Researcher: Which surface does this nanobody cover? Its target is a bacterial protein containing a co-chaperone DjlA N-terminal domain.

Target sequence: MRIFPKFRFAEVEDLNPQNILAGLLLAVKGQATNEVELMHLSSNLAGPQSDNYMVKADDLKRLIQTSTRILDNLGLDAFVEQASDILTDRQKLASLVTIMDVCMMENSLLEGEKAIFDKVREGFGISEDELRPFEEMLILKNESSIRLNVLPSSYNRAAEGFRSLV

Starting nanobody: QVQLQESGGGLVQAGGSLRLSCAASGTSIFFKTLGWYRQAPGKEREFVATINWVGETYYADSVKGRFTISRDNAKNTVYLQMNSLKPEDTAVYYCAVRKSYDIDNVYWGQGTQVTVSS

Co-folded model of the target and the binder:
């Protein structure tokens, strides 16, 4: 039985690839304690930017608000099921790769976050073996020895958390 | 460890008002959905009010227009303003907190008694 009732004006927008990515990212990595932290996390939802065309902060905030309302109404399991029906195979992979990239850039993946990530991956029908080449590419992308002001350690806690994929 | 501490309950005459508070520790309420529930003697726990992280609210029909839920993220606290109290509002009031996306993992407070006398 649902402990919290659905919101009376839970805005039901048709799920689309953008609000699906937002909901998935927030389900795995949504630990923000204030709006600034939330906006930093949400910057990963924007596509390529240029000087003449940029996603505005208000658009990201609106996307997050919409995504969390849908998540609140469906719950994670139903959200993933609907997402799997809507996303193409390429979009499913891109979503998972995006979330993995965020974890590695933050150098952080908690056990509970990994469990949520695995639930999403399994709901999309994507094996750990299918993700392994992308995991290796992301480890290479985050190679610390070529980065300015990187700590003198090559250890990536998030990469270690995903090693069970190998 | 997440802990929720309710306060502000007590004895009040019918028609009076009370303000309940629930202070959270061990977690931030910023990106959380918050709620108030109540349980009268011999009855099941029932929903009273909820507020999400953007400030949208929803109320049980029995309290609509009389009760107001609010949140203060800076104080990590959720409130229930109860006006026009009736004897049937007598109950133990519990606050509840969950992540916006985690509808099954709810943290509960220990409760505060509200008694409304005629």
């Amino acid at each position: 039985m649902r402990i919290f009732p659905k919101f009376r004006f839970a805005e039901v927008e048709d799920l689309n690839p953008q609000n699906i990515l937002a909901g998935l990212l927030l389900a795995v990595k949504g630990q923000a304690t204030n709006e600034v932290e939330l906006m930093h996390l949400s910057s990963n939802l924007a596509g390529p930017q240029s000087d003449n065309y940029m996603v505005k902060a208000d658009d990201l905030k609106r996307l997050i608000q919409t995504s969390t309302r849908i998540l609140d109404n469906l719950g994670l399991d139903a959200f993933v099921e609907q997402a799997s029906d809507i996303l193409t195979d390429r979009q499913k992979l891109a979503s998972l790769v995006t979330i993995m990239d965020v974890c590695m850039m933050e150098n952080s993946l908690l056990e509970g976050e990994k469990a949520i990530f695995d639930k999403v991956r399994e709901g999309f029908g994507i094996s750990e073996d299918e993700l392994r080449p992308f995991e290796e590419m992301l480890i290479l992308k985050n190679e610390s020895s070529i980065r300015l002001n990187v700590l003198p350690s090559s250890y990536n806690r998030a990469a270690e958390g995903f090693r069970s994929l190998v | 460890q997440v802990q929720l501490q309710e306060s502000g309950g007590g004895l009040v005459q019918a028609g009076g008002s009370l303000r309940l508070s629930c202070a959270a520790s061990g977690t931030s309420i910023f990106f959380k959905t918050l709620g108030w529930y109540r349980q009268a003697p011999g009855k099941e726990r029932e929903f009273v009010a909820t507020i999400n992280w953007v400030g949208e609210t929803y109320y049980a029909d029995s309290v609509k227009g009389r009760f107001t839920i609010s949140r203060d993220n800076a104080k990590n606290t959720v409130y229930l303003q109860m006006n026009s109290l009736k004897p049937e509002d007598t109950a133990v009031y519990y606050c509840a907190v969950r992540k916006s996306y985690d509808i099954d993992n709810v943290y509960w407070g220990q409760g505060t008694q509200v008694t409304v006398s005629s």

Modeller: It covers the target's N-terminal loop, including Ile3, Phe4, Pro5 and Phe7, a loop around Thr33, and helices bearing Leu38, Thr68, Arg69 and Asp72. All structures and binding effects here are computed, not measured. Nanobody numbering is sequential, and each trial is compared with the template, the best design so far.

Researcher: Start with L34A and W53I. Binder Leu34 grazes target Phe4, while Trp53 in CDR2 rests on Leu38 and Ile64 and hydrogen-bonds to Thr68. Is predicted binding lost?

Modeller: Yes, it declines sharply, and no reliable pose emerges. Isoleucine lacks tryptophan's broad ring and hydrogen-bond donor, though shrinking Leu34 could also disturb the nanobody's core.

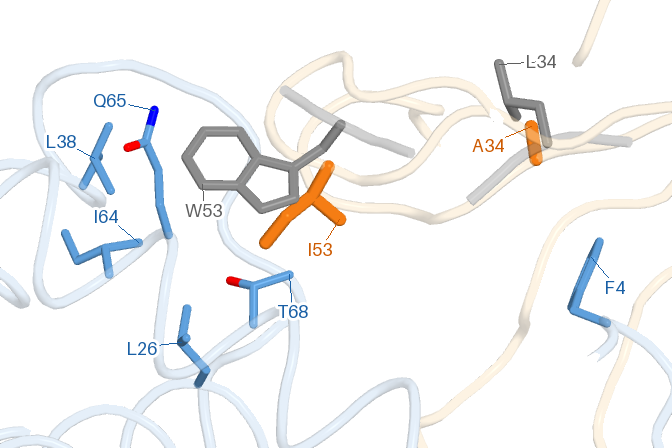
W53I and L34A near target Phe4, Leu38, Ile64 and Thr68, with old side chains gray, new ones orange and target residues blue. These views use one predicted model apiece and draw its polar contacts as dashes; the text follows the consensus of the predictions, so the two can differ.

Researcher: F31W with Y101I? Binder Phe31 in CDR1 contacts target Leu26, Leu38 and Thr68; Tyr101 in CDR3 contacts Ala27, Leu71 and Ile116. Tighter or looser in the prediction?

Modeller: Much looser, with the nanobody's placement uncertain. Tryptophan may crowd its site, or isoleucine may fall short of the helices that tyrosine reaches.

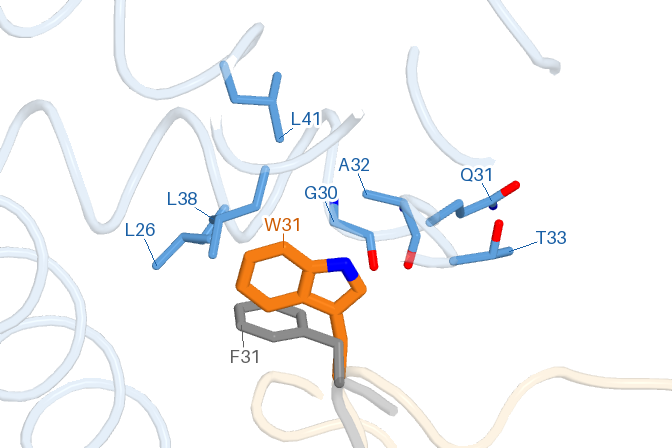
F31W beside target Leu26, Gly30 and Leu38.

Researcher: S28P alters a CDR1 serine against target Thr33, and Y101L replaces that same tyrosine. Briefly, the expected effect on binding?

Modeller: They impair it severely, leaving no trustworthy complex. Proline could constrain CDR1, and leucine, although hydrophobic, cannot reproduce a flat ring.

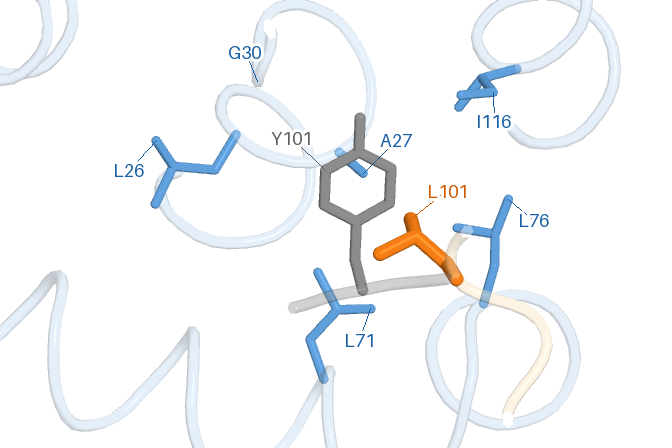
Y101L among target Ala27, Leu71 and Ile116.

Researcher: Binder Thr33 touches target Phe4 and Phe7. Arg98 in CDR3 lies on Phe4 and salt-bridges to Asp72, but sits near the like-charged Arg2. Do T33Y and R98I cost predicted binding?

Modeller: Yes, heavily, and the docking is unresolved. Losing the salt bridge may outweigh any relief from repulsion, or tyrosine may be too wide there.

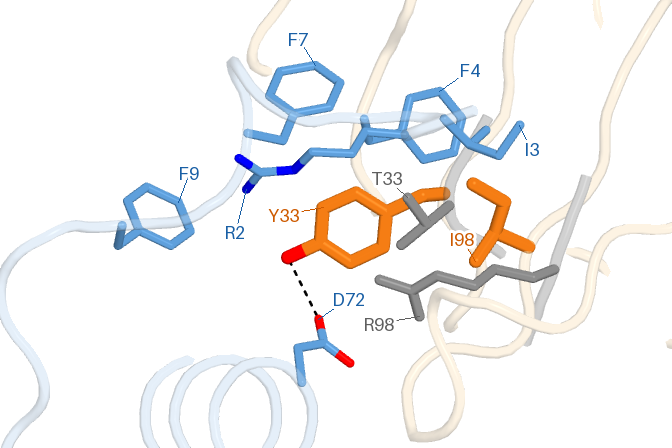
T33Y and R98I near target Arg2, Phe4, Phe7 and Asp72.

Researcher: S100G changes a CDR3 serine that skims target Leu71 and Asp72, and Y101I again replaces its helix-contacting neighbour. Is modelled binding tighter or looser?

Modeller: Far looser, without a dependable pose. Glycine may slacken the loop. Every Tyr101 replacement has now fared badly, which suggests the ring matters, although each came with another change.

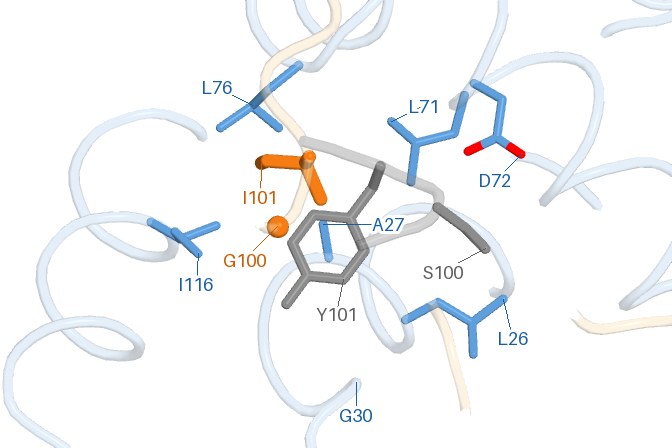
Y101I and S100G near target Ala27, Leu71, Asp72 and Ile116.

Researcher: A96L and R98F alter binder residues touching target Phe4, including the arginine paired with Asp72. What happens to computed binding?

Modeller: It suffers greatly, and no convincing arrangement appears. Phenylalanine cannot pair with a carboxylate, and the added bulk may crowd Phe4.

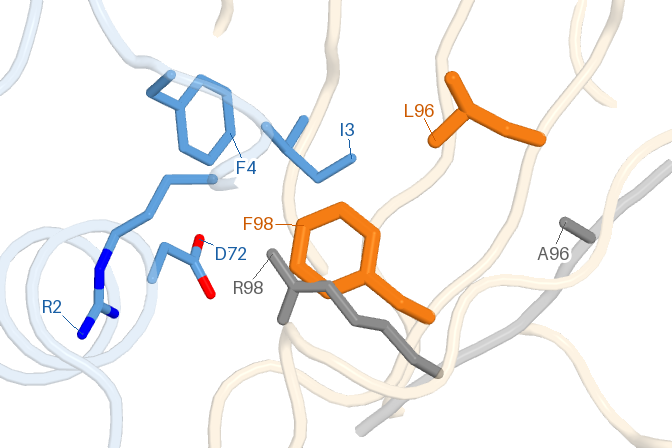
R98F and A96L around target Phe4 and Asp72.

Researcher: Binder Glu56 in CDR2 salt-bridges to target Arg69, while Ser100 only brushes the surface. Is predicted binding lost with E56V and S100R?

Modeller: Yes, it drops steeply, with no clear binding mode. Valine cannot balance Arg69's charge, a plausible cause, though the new arginine may contribute.

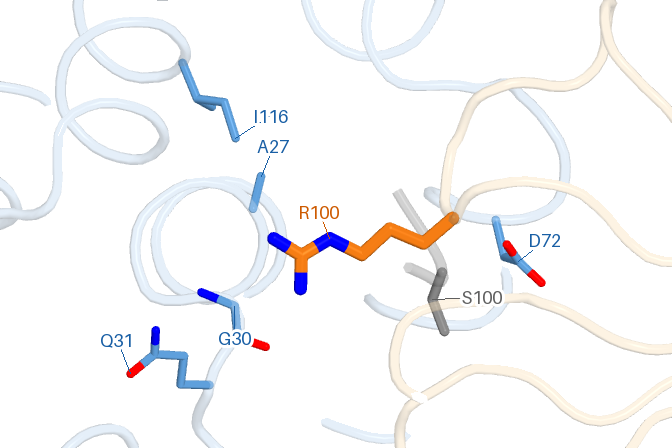
S100R near target Gln31, Asp72 and Ile116.

Researcher: Now F30H and V97I. Binder Phe30 in CDR1 spreads over target Ala32 through Glu35 and Leu38; Val97 hardly meets Phe4. Tighter or looser, as modelled?

Modeller: Much looser, and the complex is poorly defined. Histidine is smaller and more polar, so it may cover that patch less well.

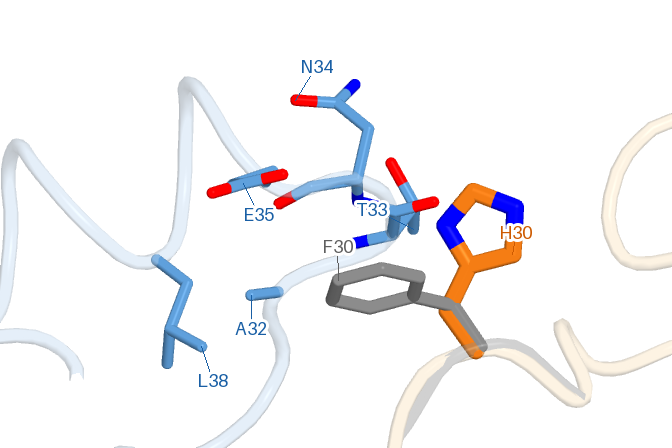
F30H, laid onto the template's pose, beside target Thr33, Asn34, Glu35 and Leu38.

Researcher: Take F31L and T33R, both in CDR1. Binder Phe31 meets target Leu26, Leu38 and Thr68, and Thr33 meets Phe4 and Phe7. Their predicted effect on binding?

Modeller: They improve it, and this becomes the template. Leu31 keeps target Leu38 and otherwise shifts to Gly30 and Ala32. Arg33 retains both phenylalanines and hydrogen-bonds to the Pro5 backbone, despite approaching the positive Arg2. Its long chain and polar tip seem suited to a loop offering both rings and exposed backbone, but either change could drive the gain.

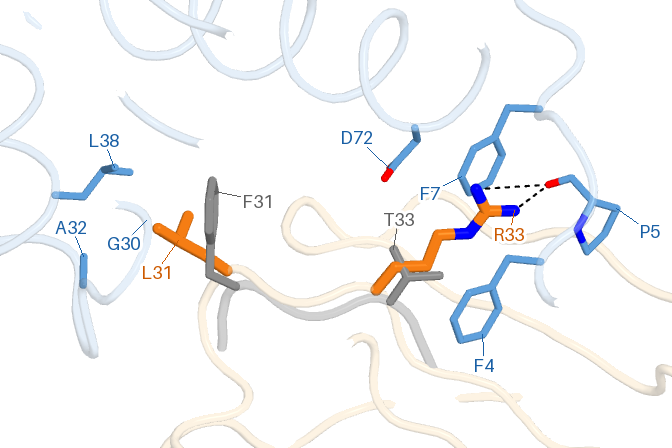
F31L and T33R with target Phe4, Pro5, Phe7, Gly30, Ala32 and Leu38.

Researcher: In CDR2, Glu56 pairs with target Arg69, and Tyr58 lies against Pro5 and Phe7. Do E56D and Y58H lose predicted binding?

Modeller: No, they gain it, and both carry forward. Asp56 keeps the salt bridge and now contacts target Phe7 and Phe9, while His58 holds the old contacts and adds Arg8. Binder Arg33 also gains a salt bridge to target Asp72, and Asn52 a hydrogen bond to it, although Tyr101 loses its backbone bond to Leu76. Shorter side chains may let CDR2 sit closer.

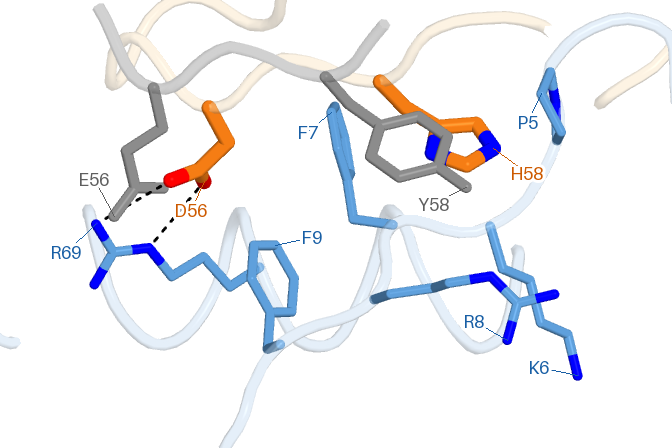
E56D and Y58H near target Pro5, Phe7, Arg8, Phe9 and Arg69.

Researcher: S28Y and K32Y put rings in CDR1, where Ser28 touches target Thr33 and Lys32 grazes Gly30. Is binding expected to be tighter or looser?

Modeller: Far looser. Tyr28 still meets only target Thr33, and Tyr32 finds no lasting partner. With just small shifts elsewhere, the contacts don't explain so large a fall.

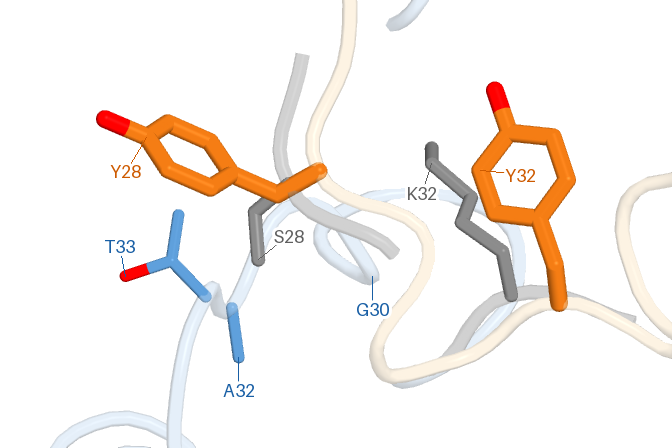
S28Y and K32Y beside target Gly30, Ala32 and Thr33.

Researcher: Binder Arg33 now links target Phe4, Phe7, the Pro5 backbone and Asp72; Gly35 lightly touches Phe4. Briefly, R33Y with G35N and predicted binding?

Modeller: They impair it badly, and no credible pose remains. Tyrosine gives up the charge, while asparagine needs room that glycine may not leave.

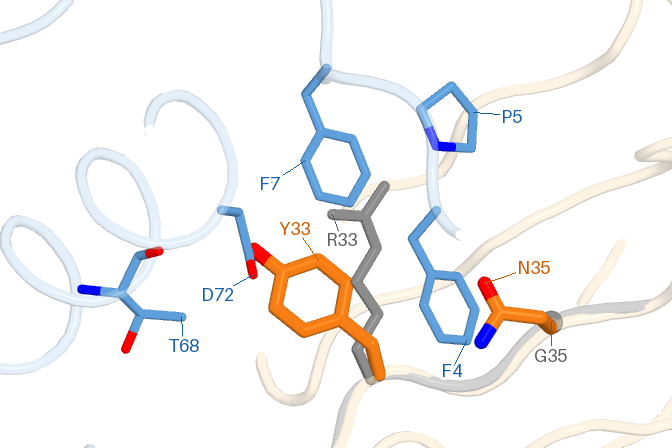
R33Y and G35N, laid onto the template's pose, near target Phe4, Pro5, Phe7 and Asp72.

Researcher: R33V replaces the same arginine, and H58E the binder histidine against target Pro5, Phe7 and Arg8. Does computed binding decline?

Modeller: Yes, though less drastically. Glu58 leaves Pro5 but forms a salt bridge and a backbone hydrogen bond with target Arg8. Val33 keeps the phenylalanines without arginine's polar links, and binder Arg98 also loses its bridge to Asp72. The new pairing apparently cannot make up for those losses.

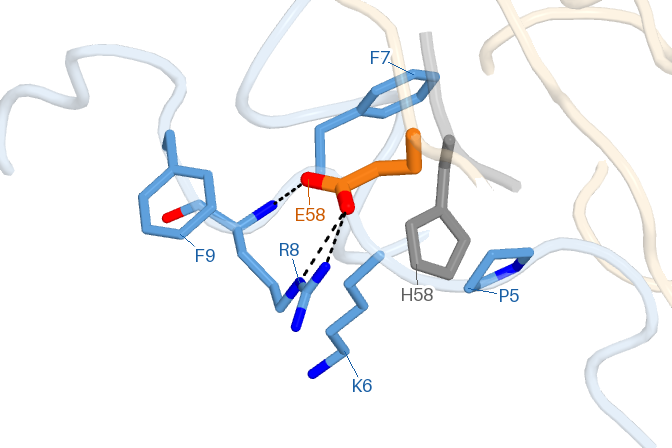
H58E beside target Pro5, Phe7 and Arg8.

Researcher: What about W53Q and V106F? Binder Trp53 covers target Leu38, Ile64, Gln65 and Thr68, and Val106 in CDR3 rests on Ile3 and Phe4. Tighter or looser in the prediction?

Modeller: Much looser, with no settled placement. Glutamine can hydrogen-bond but offers little hydrophobic surface, and phenylalanine may crowd the target's N-terminal loop.

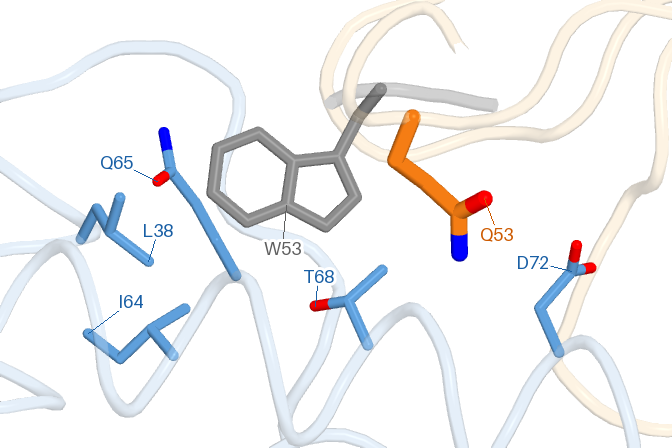
W53Q facing target Leu38, Ile64, Gln65 and Thr68.

Researcher: Consider L31Y and R33F. Binder Leu31 sits against target Gly30, Ala32 and Leu38, and Arg33 ties the N-terminal loop to Asp72. The modelled effect on binding?

Modeller: A large loss, and the docking becomes uncertain. Every ring tried at binder position 33 has accompanied a steep fall, whereas threonine, valine and arginine allow a pose. Width may be the problem, though Tyr31 could share responsibility.

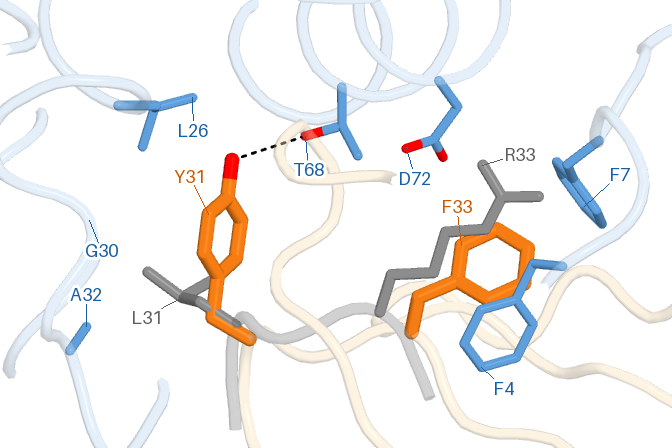
L31Y and R33F near target Phe4, Phe7, Gly30, Ala32 and Asp72.

Researcher: In CDR3, Ser100 now just reaches target Ile116, and Ile103 lies against Arg2. Is predicted binding lost with S100F and I103D?

Modeller: No, it's gained, giving a new template. Phe100 spreads across target Leu110, Gly112, Glu113 and Ile116, while Asp103 salt-bridges to Arg2 and touches Phe4. Binder Lys32 gains a hydrogen bond to target Gln31, though His58 lets go of Arg8. Covering a hydrophobic patch and complementing a positive charge could both help.

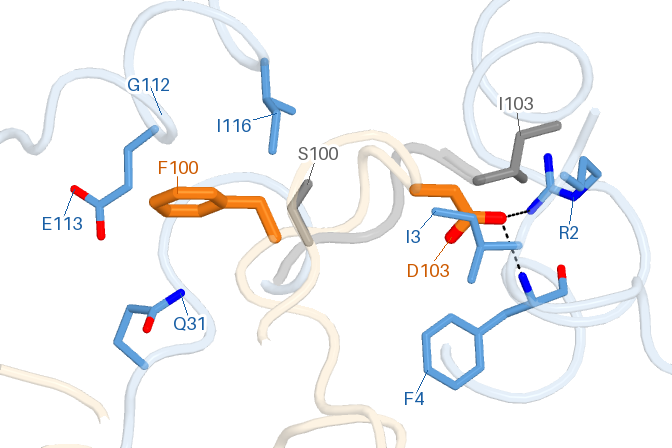
S100F and I103D with target Arg2, Phe4, Gly112, Glu113 and Ile116.

Researcher: Try L31Y with W53F. Binder Leu31 and Trp53 both contact target Leu38, and the tryptophan hydrogen-bonds to Thr68. Is computed binding tighter or looser?

Modeller: Far looser. Tyr31 reaches target Leu26 and keeps Gly30, but leaves Ala32 and Leu38, while binder Tyr101 loses Leu26. Phe53 retains Leu38 and Thr68 without the hydrogen bond, Ile64 or Gln65. Tyrosine may displace a neighbour, and phenylalanine seems an incomplete substitute for tryptophan.

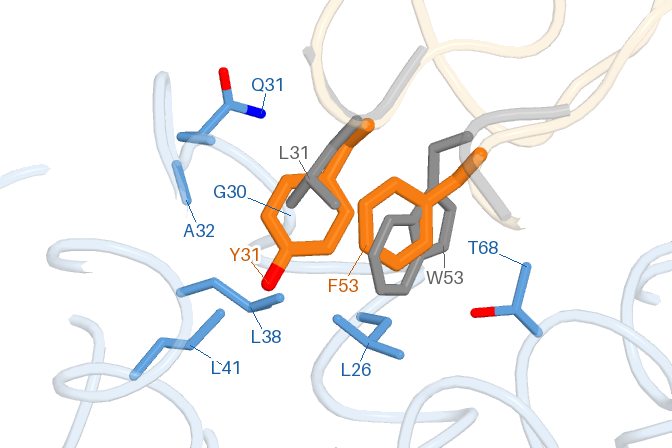
L31Y and W53F near target Leu26, Gly30, Leu38 and Thr68.

Researcher: Which design comes out best overall?

Modeller: The one carrying F31L, T33R, E56D, Y58H, S100F and I103D. It is predicted to bind far better than the start, with a confidently modelled interface.

Final nanobody: QVQLQESGGGLVQAGGSLRLSCAASGTSIFLKRLGWYRQAPGKEREFVATINWVGDTHYADSVKGRFTISRDNAKNTVYLQMNSLKPEDTAVYYCAVRKFYDDDNVYWGQGTQVTVSS

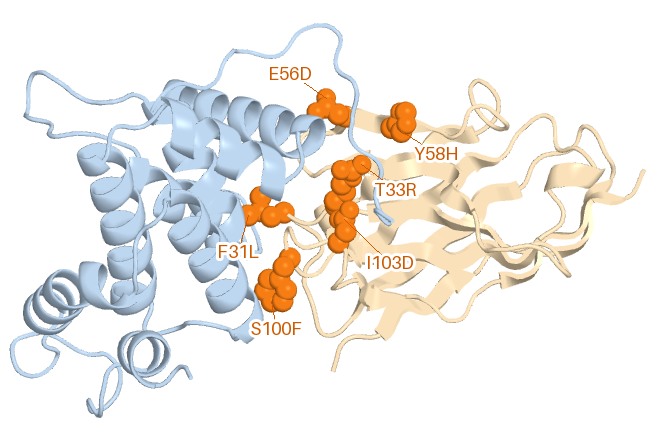
The final complex, with the target pale blue, the binder pale orange and side chains that differ from the start as orange spheres.

Researcher: So what does this target want from a binder?

Modeller: Changes always came in pairs, so individual preferences are inferences. The predictions favor hydrophobic cover for the target's helices: binder Phe30, a compact Leu31 and Trp53 around Leu38, with the tryptophan also bonding to Thr68; Tyr101 against Leu26, Ala27 and Leu71; and Phe100 by Leu110 and Ile116.

They also favor matched charges: binder Arg33 and Arg98 at target Asp72, Asp56 at Arg69, and Asp103 at Arg2. The target's N-terminal loop, from Ile3 to Phe7, is held by binder Arg33, Thr50, His58 and Val106, along with framework residues Tyr37, Phe47 and Trp108.

They disfavor replacing binder Trp53 or Tyr101, removing the charge at 33, 56 or 98, putting a ring at 33, or placing tyrosine or tryptophan at 31. Extra bulk looks useful only where the target offers a surface for it to cover.